# Editing a nanobody against a fungal TUDOR domain protein

The target was the hypervirulence associated TUDOR domain-containing protein of the Alternaria alternata complex, possibly just one domain of it. The binder was a 120-residue nanobody, numbered sequentially along its chain. Nothing was tested at the bench: all structures and effects on binding were predicted by a model.

Target sequence: MSSQATIPEGERKKANVARDANAAERVAGFKVGDKVKMKVIESLEDGSTRTSFRTFTISTAHDNGLRWVYQLSNSEGSLHEDGARFPETELKAA

Starting nanobody: QVKLQQSGGGLVQPGGSLRLSCAASESVRNILIMGWYRQAPGNQRELVATITGYGRINYADSVKGRFTISRDNAKNTVYLQMNNLEPGDTAVYYCNLVIRENPDSPIQYWGQGTQVTVSS

In silico complex, binder last:
């Protein structure tokens, strides 16, 4: 679950620091208010696990320099996982 | 294959404290959940405490306020600090590690268990 800063595209961008700012025009796949689905894995009382698909609402969208990441709210308005940020690869449009 | 080595436990008087430790044999990536369960003779295994990879903690009602789960990522270790122990806490305690093997399938590892006995 690490959001490690790496060079998102070919390493040659180190030589052109000013041009890395132009590469930051990545397009977010979701916007605030969108409904998304994500797999949630939970531990149950007896020690087994349960996988379910749950619907969330995008609460925030943030470009972390590598990819867009999102905070998700549940149907009660609370942030999932206390406001953890999830990459687009874990989300599907609902 | 990851192995979980548990330590701590033993016999303690009511009101006493113990600290359980559970160390993974190697560094583990994609941890979803780490936790502690317990099982007393004649009872079903029950959840005691969990901590997610994002740091969200959950406790069973019977231990809330007395037990504290924590982890040390550098040592690949999860801890259970148990304070103000009661005879009803007597059980074999198991640590549990849930990892994401792939996007669709979690894998679980269990420690071998350690006995905690609370008796005069």
């Amino acid at each position: 679950m690490s959001s490690q800063a790496t060079i998102p595209e070919g390493e040659r961008k180190k030589a052109n620091v000013a041009r890395d700012a132009n590469a930051a025009e990545r397009v977010a796949g979701f916007k605030v208010g969108d409904k998304v689905k994500m797999k949630v894995i939970e531990s149950l009382e007896d020690g087994s696990t349960r996988t379910s698909f749950r619907t969330f609402t995008i609460s925030t969208a943030h470009d972390n320099g590598l990819r867009w990441v999102y905070q998700l709210s549940n149907s009660e308005g609370s942030l999932h996982e206390d406001g953890a940020r999830f990459p687009e690869t874990e989300l599907k449009a609902a | 294959q990851v192995k979980l080595q548990q330590s701590g436990g033993g016999l303690v008087q009511p009101g006493g404290s113990l600290r359980l430790s559970c160390a993974a044999s190697e560094s583990v990536r994609n941890i979803l959940i780490m936790g502690w369960y317990r099982q007393a003779p004649g009872n079903q295994r029950e959840l005691v405490a969990t901590i997610t990879g994002y740091g969200r903690i959950n406790y069973a009602d019977s231990v809330k306020g007395r037990f504290t789960i924590s982890r040390d990522n550098a040592k690949n270790t999860v801890y259970l600090q148990m304070n103000n122990l009661e005879p009803g806490d007597t059980a074999v305690y198991y640590c549990n590690l849930v990892i994401r093997e792939n996007p669709d399938s979690p894998i679980q590892y269990w420690g071998q268990g350690t006995q905690v006995t609370v008796s005069s």

The starting design lay along the target's strands and turn from Lys39 to Thr49. Its framework residues Tyr37 and Leu47 hydrogen-bonded to the backbone of target Leu44 and Glu45, while CDR1 and CDR3 packed around target Ile41 and Thr49. CDR2 faced the target loop bearing Glu81 and Phe86. Salt bridges joined binder Arg56, Arg100 and Asp104 to target Glu81, Glu90 and Lys39, respectively.

Each round edited the best design so far, called the reference, and was judged against it.

## 1. Gly53→Asp

Binder Gly53, in CDR2, only grazed target Met1. Think of Gly53→Asp as a large downgrade to predicted binding. The variant had no reliable pose, and the edit was dropped. An added negative charge may have been unwelcome in a loop facing acidic target residues.

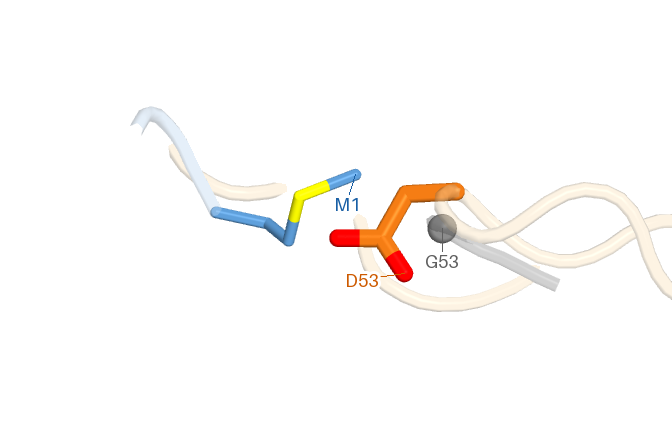
Gly53→Asp near target Met1, overlaid on the earlier pose, with the old residue gray, the new one orange and the target blue. Throughout, dashed lines are the polar contacts of just the one model drawn; the description keeps to bonds found in a majority of the models.

## 2. Arg56→Tyr

Binder Arg56, also in CDR2, packed against target Glu81 and formed a salt bridge with it. The binder bearing Arg56→Tyr outperformed the reference in predicted binding and replaced it.

Tyr56 lay against target Glu81 and Asp82. Its neighbor Tyr54 left target Ala84, reached Pro87 and hydrogen-bonded to Glu90, while binder Ile33 gained contact with target Ile41. The broad ring and the resettled neighbor probably outweighed the lost salt bridge, since exposed charge pairs often contribute little.

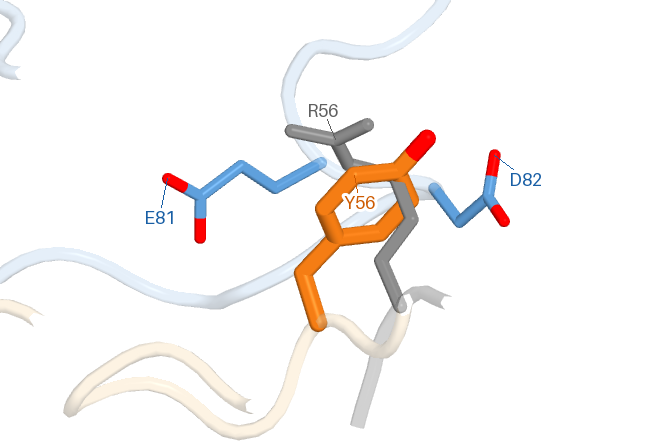
Arg56→Tyr beside target Glu81 and Asp82.

## 3. Arg29→Ser

Binder Arg29, in CDR1, had no stable contact with the target. The predicted effect of Arg29→Ser on binding was about neutral. Serine made no stable contact either, although the pose shifted. The position seemed to contribute little, and the reference stood.

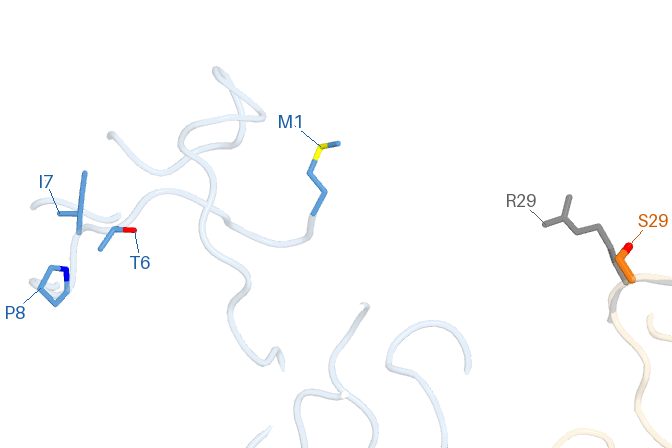
Arg29→Ser with target Met1, Thr6, Ile7 and Pro8.

## 4. Arg100→Trp

Binder Arg100, in CDR3, formed a salt bridge with Glu90 in a target helix. Arg100→Trp amounted to a major downgrade in modelled binding and was discarded. No dependable pose emerged, but a bulky, neutral indole could not have replaced the charge pairing.

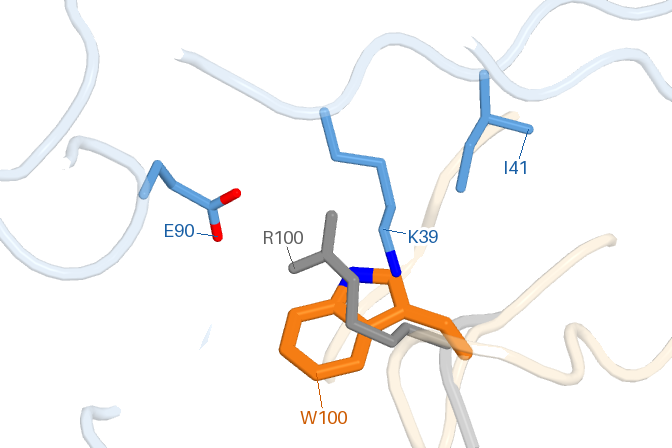
Arg100→Trp overlaid on the earlier pose, near target Lys39, Ile41 and Glu90.

## 5. Gly53→Val

In the current reference, binder Gly53 had no lasting target contact. The binder bearing Gly53→Val was predicted to outperform the reference by a wide margin, and the edit was carried forward.

The contacts did not explain this: valine also stayed clear of the target, and binder Ile33 lost its contact with target Ser43. A branched side chain may have steadied CDR2 without the charge that aspartate brought.

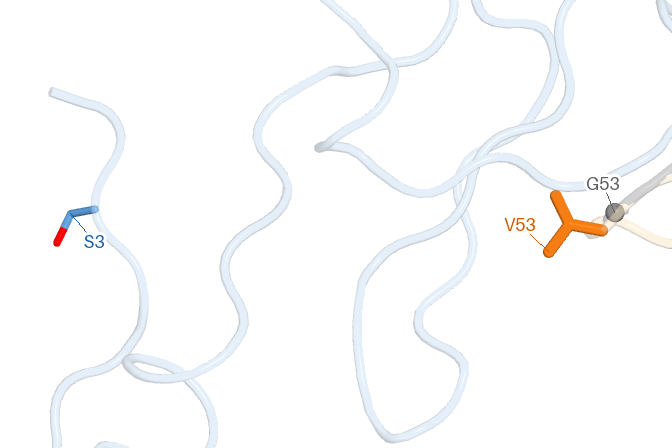
Gly53→Val with target Ser3.

## 6. Tyr56→His

Binder Tyr56 rested on target Glu81 and Asp82. The computed effect of Tyr56→His on binding was negative, so tyrosine stayed. Histidine touched both residues and even added a hydrogen bond to Asp82. That bond apparently did not make up for a smaller, more polar ring.

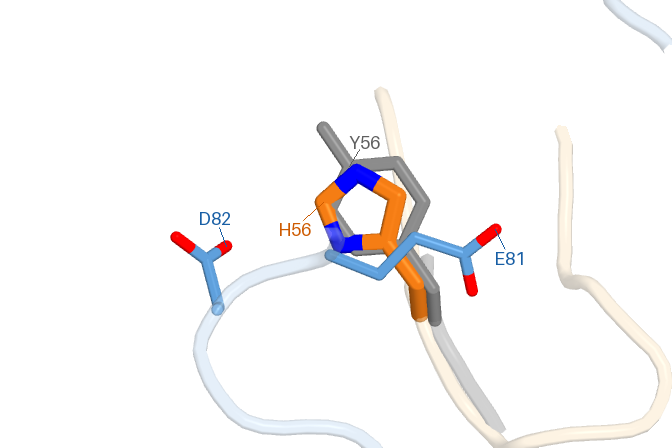
Tyr56→His beside target Glu81 and Asp82.

## 7. Arg100→Ser

Binder Arg100 still paired with target Glu90. Think of Arg100→Ser as a steep downgrade to expected binding. Serine hydrogen-bonded to target Lys39 instead and was not kept. With both a large and a small neutral replacement faring badly, the missing salt bridge was the likely cause.

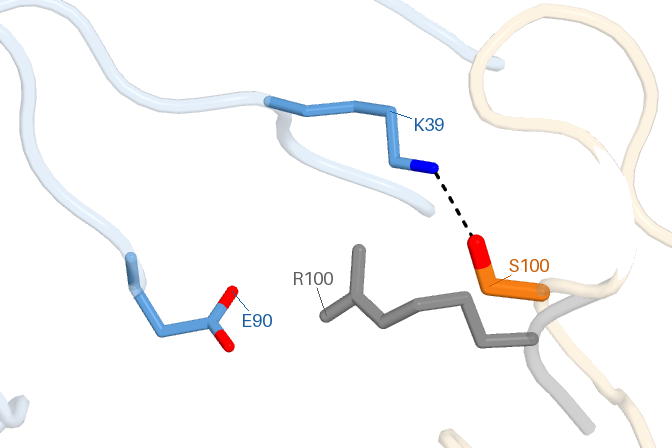
Arg100→Ser with target Lys39 and Glu90.

## 8. Tyr54→Asn + Tyr56→Ser

Binder Tyr54 packed against target Phe86, Pro87 and Glu90 and hydrogen-bonded to the last, while Tyr56 covered target Glu81 and Asp82. The binder bearing both edits fell far below the reference in predicted binding and was set aside.

Asn54 hydrogen-bonded to the backbone of target Leu79, Glu81 and Asp82, and Ser56 made no lasting contact. Binder Thr52 lost its bond to target Glu81, although Leu32, Ile33 and Tyr37 gained contacts. Losing aromatic surface probably hurt, but this round could not divide the blame.

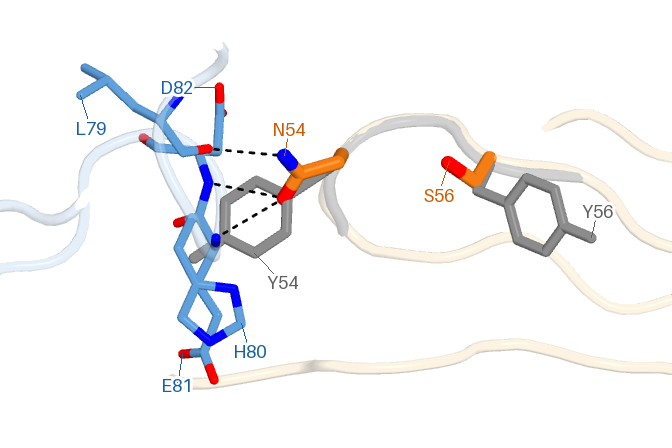
Tyr54→Asn + Tyr56→Ser near target Leu79, His80, Glu81 and Asp82, with the old binder overlaid on the new pose.

## 9. Tyr56→Val

Binder Tyr56 lay across target Glu81 and Asp82. The modelled effect of Tyr56→Val on binding was strongly negative, and the reference stood.

Valine still touched both, but binder Tyr54 moved toward target Glu81 and Ala84, losing Pro87 and Glu90, hydrogen bond included. The ring at 56 may therefore have helped position its neighbor.

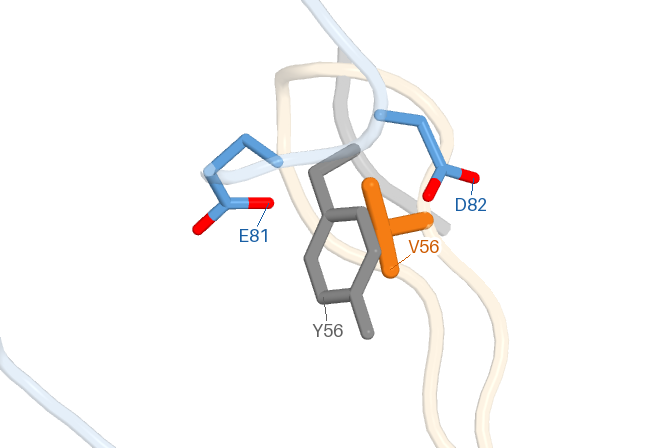
Tyr56→Val beside target Glu81 and Asp82.

## 10. Tyr54→Phe

Binder Tyr54 set its ring against target Phe86 and Pro87 and its hydroxyl against Glu90. Tyr54→Phe proved a large downgrade to predicted binding and was dropped.

Phenylalanine preserved the packing but could not hydrogen-bond to Glu90. Because the two side chains differ only by the hydroxyl, this was the cleanest evidence that the bond mattered.

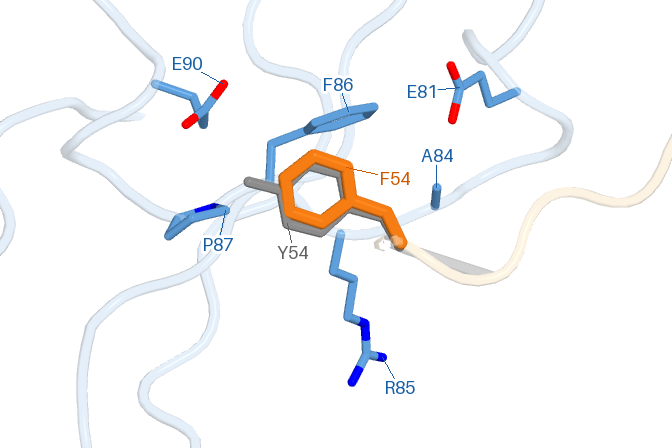
Tyr54→Phe among target Glu81, Ala84, Arg85, Phe86, Pro87 and Glu90.

## 11. Arg100→His

Binder Arg100 reached target Glu90 with its long, charged side chain. The binder bearing Arg100→His badly underperformed the reference in the prediction, so arginine stayed. Histidine found no stable partner. Shorter and mostly uncharged at neutral pH, it probably lacked both the reach and the charge required.

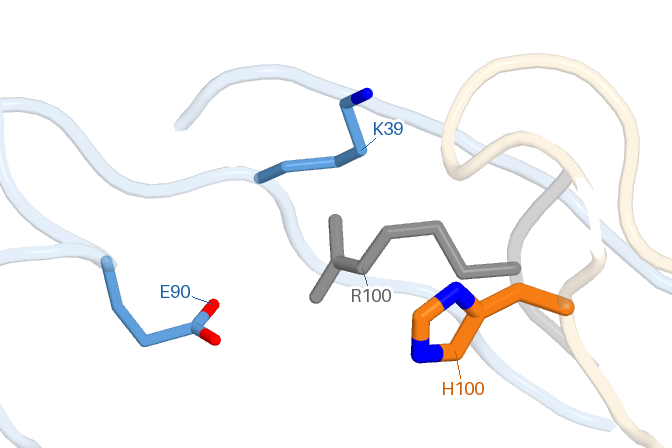
Arg100→His with target Lys39 and Glu90.

## 12. Tyr54→Ile

Binder Tyr54 contacted target Phe86, Pro87 and Glu90. The predicted effect of Tyr54→Ile on binding was sharply negative, and the edit was discarded. The model could not place the variant with confidence. Isoleucine offered neither a flat ring nor a hydroxyl, which suggested that hydrophobicity alone was insufficient.

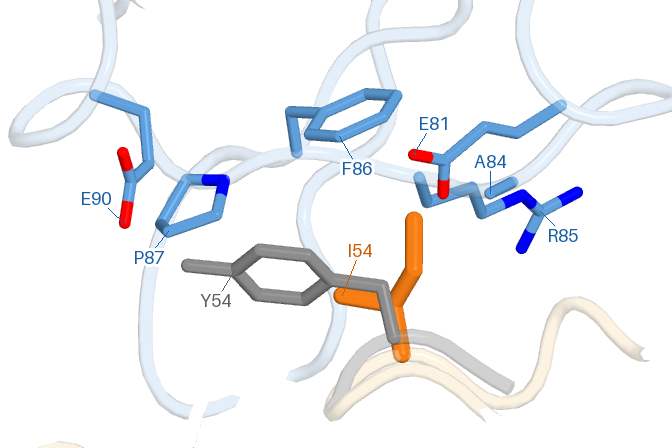
Tyr54→Ile overlaid on the earlier pose, near target Glu81, Phe86, Pro87 and Glu90.

## 13. Tyr54→Leu + Asn96→Arg

Binder Tyr54 held the patch around target Glu90, while Asn96, in CDR3, only brushed target Ser43. Think of this pair as a severe downgrade to computed binding. It gave no reliable pose and was not kept. Losing the tyrosine could have sufficed, given the earlier rounds, so the effect of Asn96→Arg remained unknown.

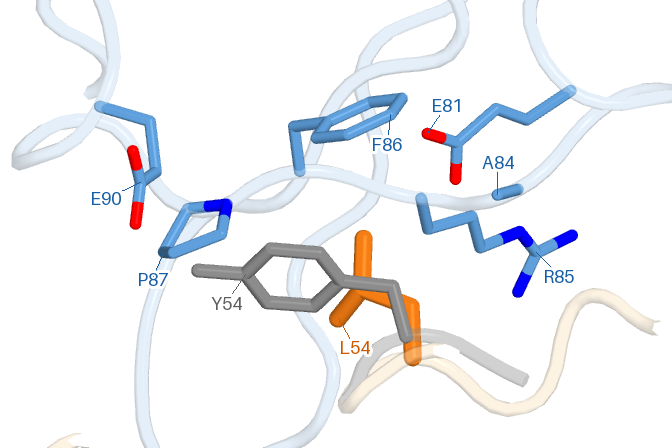
Tyr54→Leu overlaid on the earlier pose, near target Glu81, Phe86, Pro87 and Glu90.

## 14. Tyr56→Gln

Binder Tyr56 packed against target Glu81 and Asp82. The binder bearing Tyr56→Gln was predicted to trail the reference by far and was dropped.

Glutamine scarcely reached either residue, and binder Tyr54 again traded target Glu90 for Ala84. A flexible polar chain seemed a poor substitute for a rigid ring.

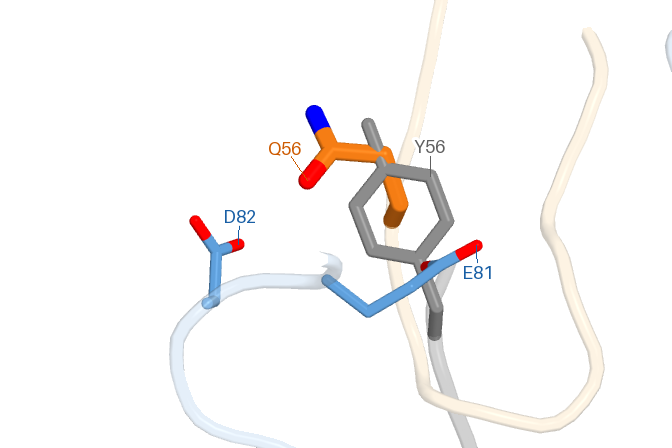
Tyr56→Gln beside target Glu81 and Asp82.

## 15. Tyr56→Trp

Binder Tyr56 presented its ring to the same acidic target pair, Glu81 and Asp82. The expected effect of Tyr56→Trp on binding was heavily negative, leaving the reference unchanged. No trustworthy pose was available to inspect. The larger indole may not have fitted, so aromatic character was apparently not enough.

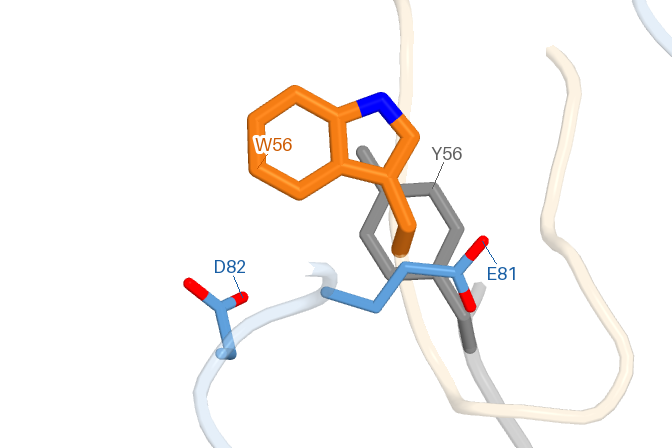
Tyr56→Trp overlaid on the earlier pose, beside target Glu81 and Asp82.

## 16. Thr52→His + Pro103→Asp

Binder Thr52, in CDR2, hydrogen-bonded to target Glu81, and Pro103, in CDR3, made only glancing contact with target Lys39. Together the edits were an upgrade to predicted binding, and this variant became the reference.

His52 kept the bond to Glu81, while the backbone of Asp103 hydrogen-bonded to Lys39. Binder Pro106 gained contact with target Thr49, and binder Ile33 lost target Glu42. Replacing proline may have let CDR3 settle closer, with an acid suiting the nearby lysine, but neither edit was tested alone.

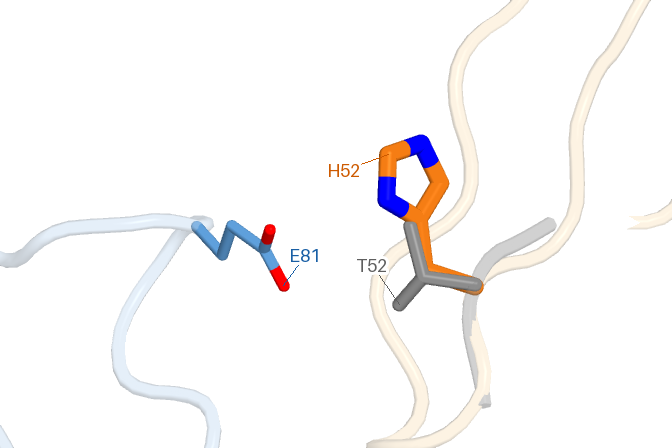
Thr52→His beside target Glu81.

## 17. Tyr56→Leu

In the new reference, binder Tyr56 still lay on target Glu81 and Asp82. The binder bearing Tyr56→Leu greatly underperformed the reference in modelled binding and was set aside.

Leucine touched both residues. Binder Ile33 regained target Glu42, and binder Leu47 lost target Ser43. These modest changes did not explain so large a drop, though an aliphatic chain may suit this acidic surface less than a polar-tipped ring.

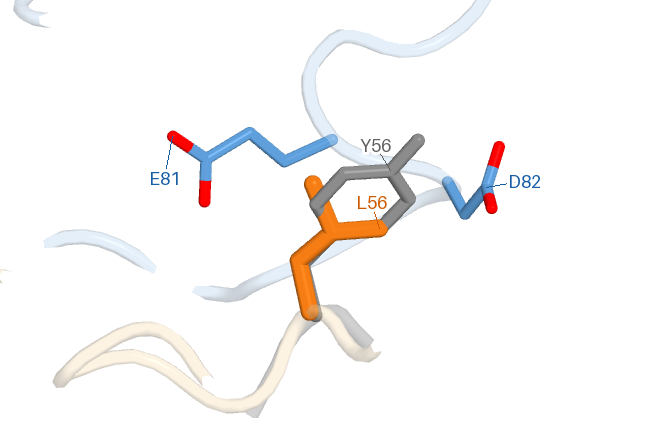
Tyr56→Leu beside target Glu81 and Asp82.

## 18. Ile107→Val

Binder Ile107, in CDR3, had no persistent target contact. The computed effect of Ile107→Val on binding was roughly neutral, so isoleucine stayed. Valine made no persistent contact either. The backbone of binder Asp104 gained a hydrogen bond to target Lys39 while binder Pro106 lost target Thr49, changes that may have offset each other.

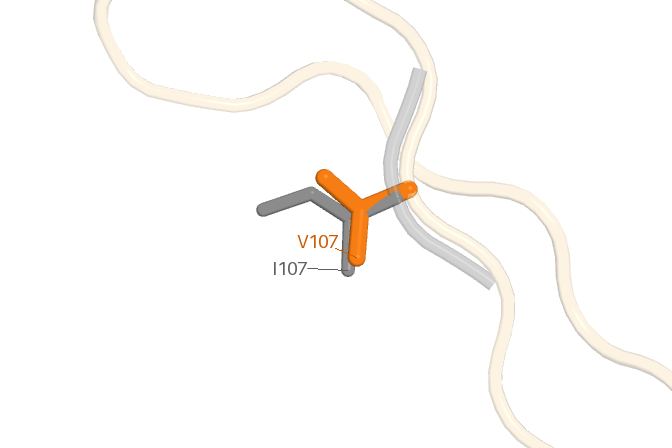
Ile107→Val, with no target residue close enough to be drawn.

## 19. Tyr56→Arg

Binder Tyr56 covered target Glu81 and Asp82, and this edit restored the starting residue. Think of Tyr56→Arg as a large downgrade to predicted binding; it was not kept.

The salt bridge to Glu81 returned, but contact with Asp82 disappeared. Binder Tyr54 gave up packing on target Pro87 and Glu90 for Ala84. As in round 2, shape seemed to matter more here than opposite charge.

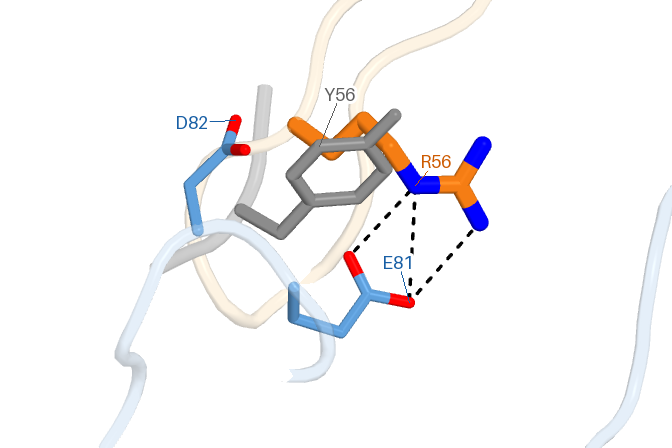
Tyr56→Arg beside target Glu81 and Asp82.

## The resulting design

The best design came from round 16 and carried Thr52→His + Gly53→Val + Arg56→Tyr + Pro103→Asp. It was predicted to bind far better than the start, with a confidently modelled interface.

Final nanobody: QVKLQQSGGGLVQPGGSLRLSCAASESVRNILIMGWYRQAPGNQRELVATIHVYGYINYADSVKGRFTISRDNAKNTVYLQMNNLEPGDTAVYYCNLVIRENDDSPIQYWGQGTQVTVSS

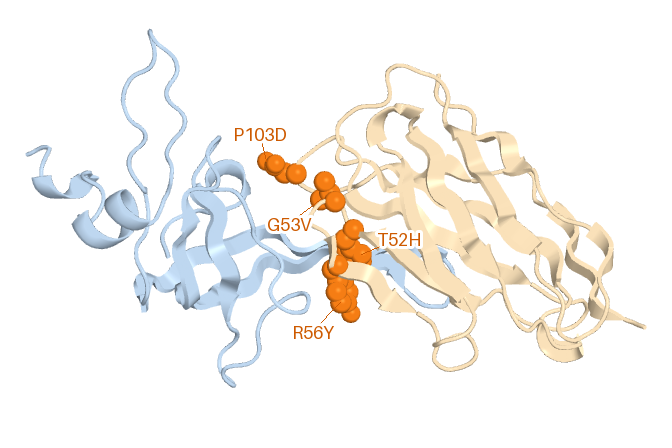
The final complex, with the target pale blue, the binder pale orange and the changed side chains as orange spheres.

## What the predictions favor

The predictions favored holding target Glu90 with both a salt bridge from binder Arg100 and a hydrogen bond from binder Tyr54, whose ring also packed on target Phe86 and Pro87. At binder position 56 they favored tyrosine over target Glu81 and Asp82. Histidine cost the least among its replacements, while aliphatic, flexible or larger side chains cost far more.

At binder position 53, valine was favored over glycine despite making no steady contact. His52, bonding to target Glu81, and Asp103, bonding to target Lys39, were supported only as a pair. Binder positions 29 and 107 tolerated the substitutions tried.

The rest of the interface was never edited, so its preferences remained untested. Binder Tyr37, Leu47 and Gln108 hydrogen-bonded to the backbone of the target's Leu44 to Gly47 turn, with Trp110 packed alongside, and binder Leu32, Val98 and Pro106 covered target Ile41 and Thr49.

The predictions argued against an acid at binder position 53, against removing the charge at 100 or the hydroxyl at 54, and against giving up the tyrosine at 56 merely to gain a salt bridge or hydrogen bond.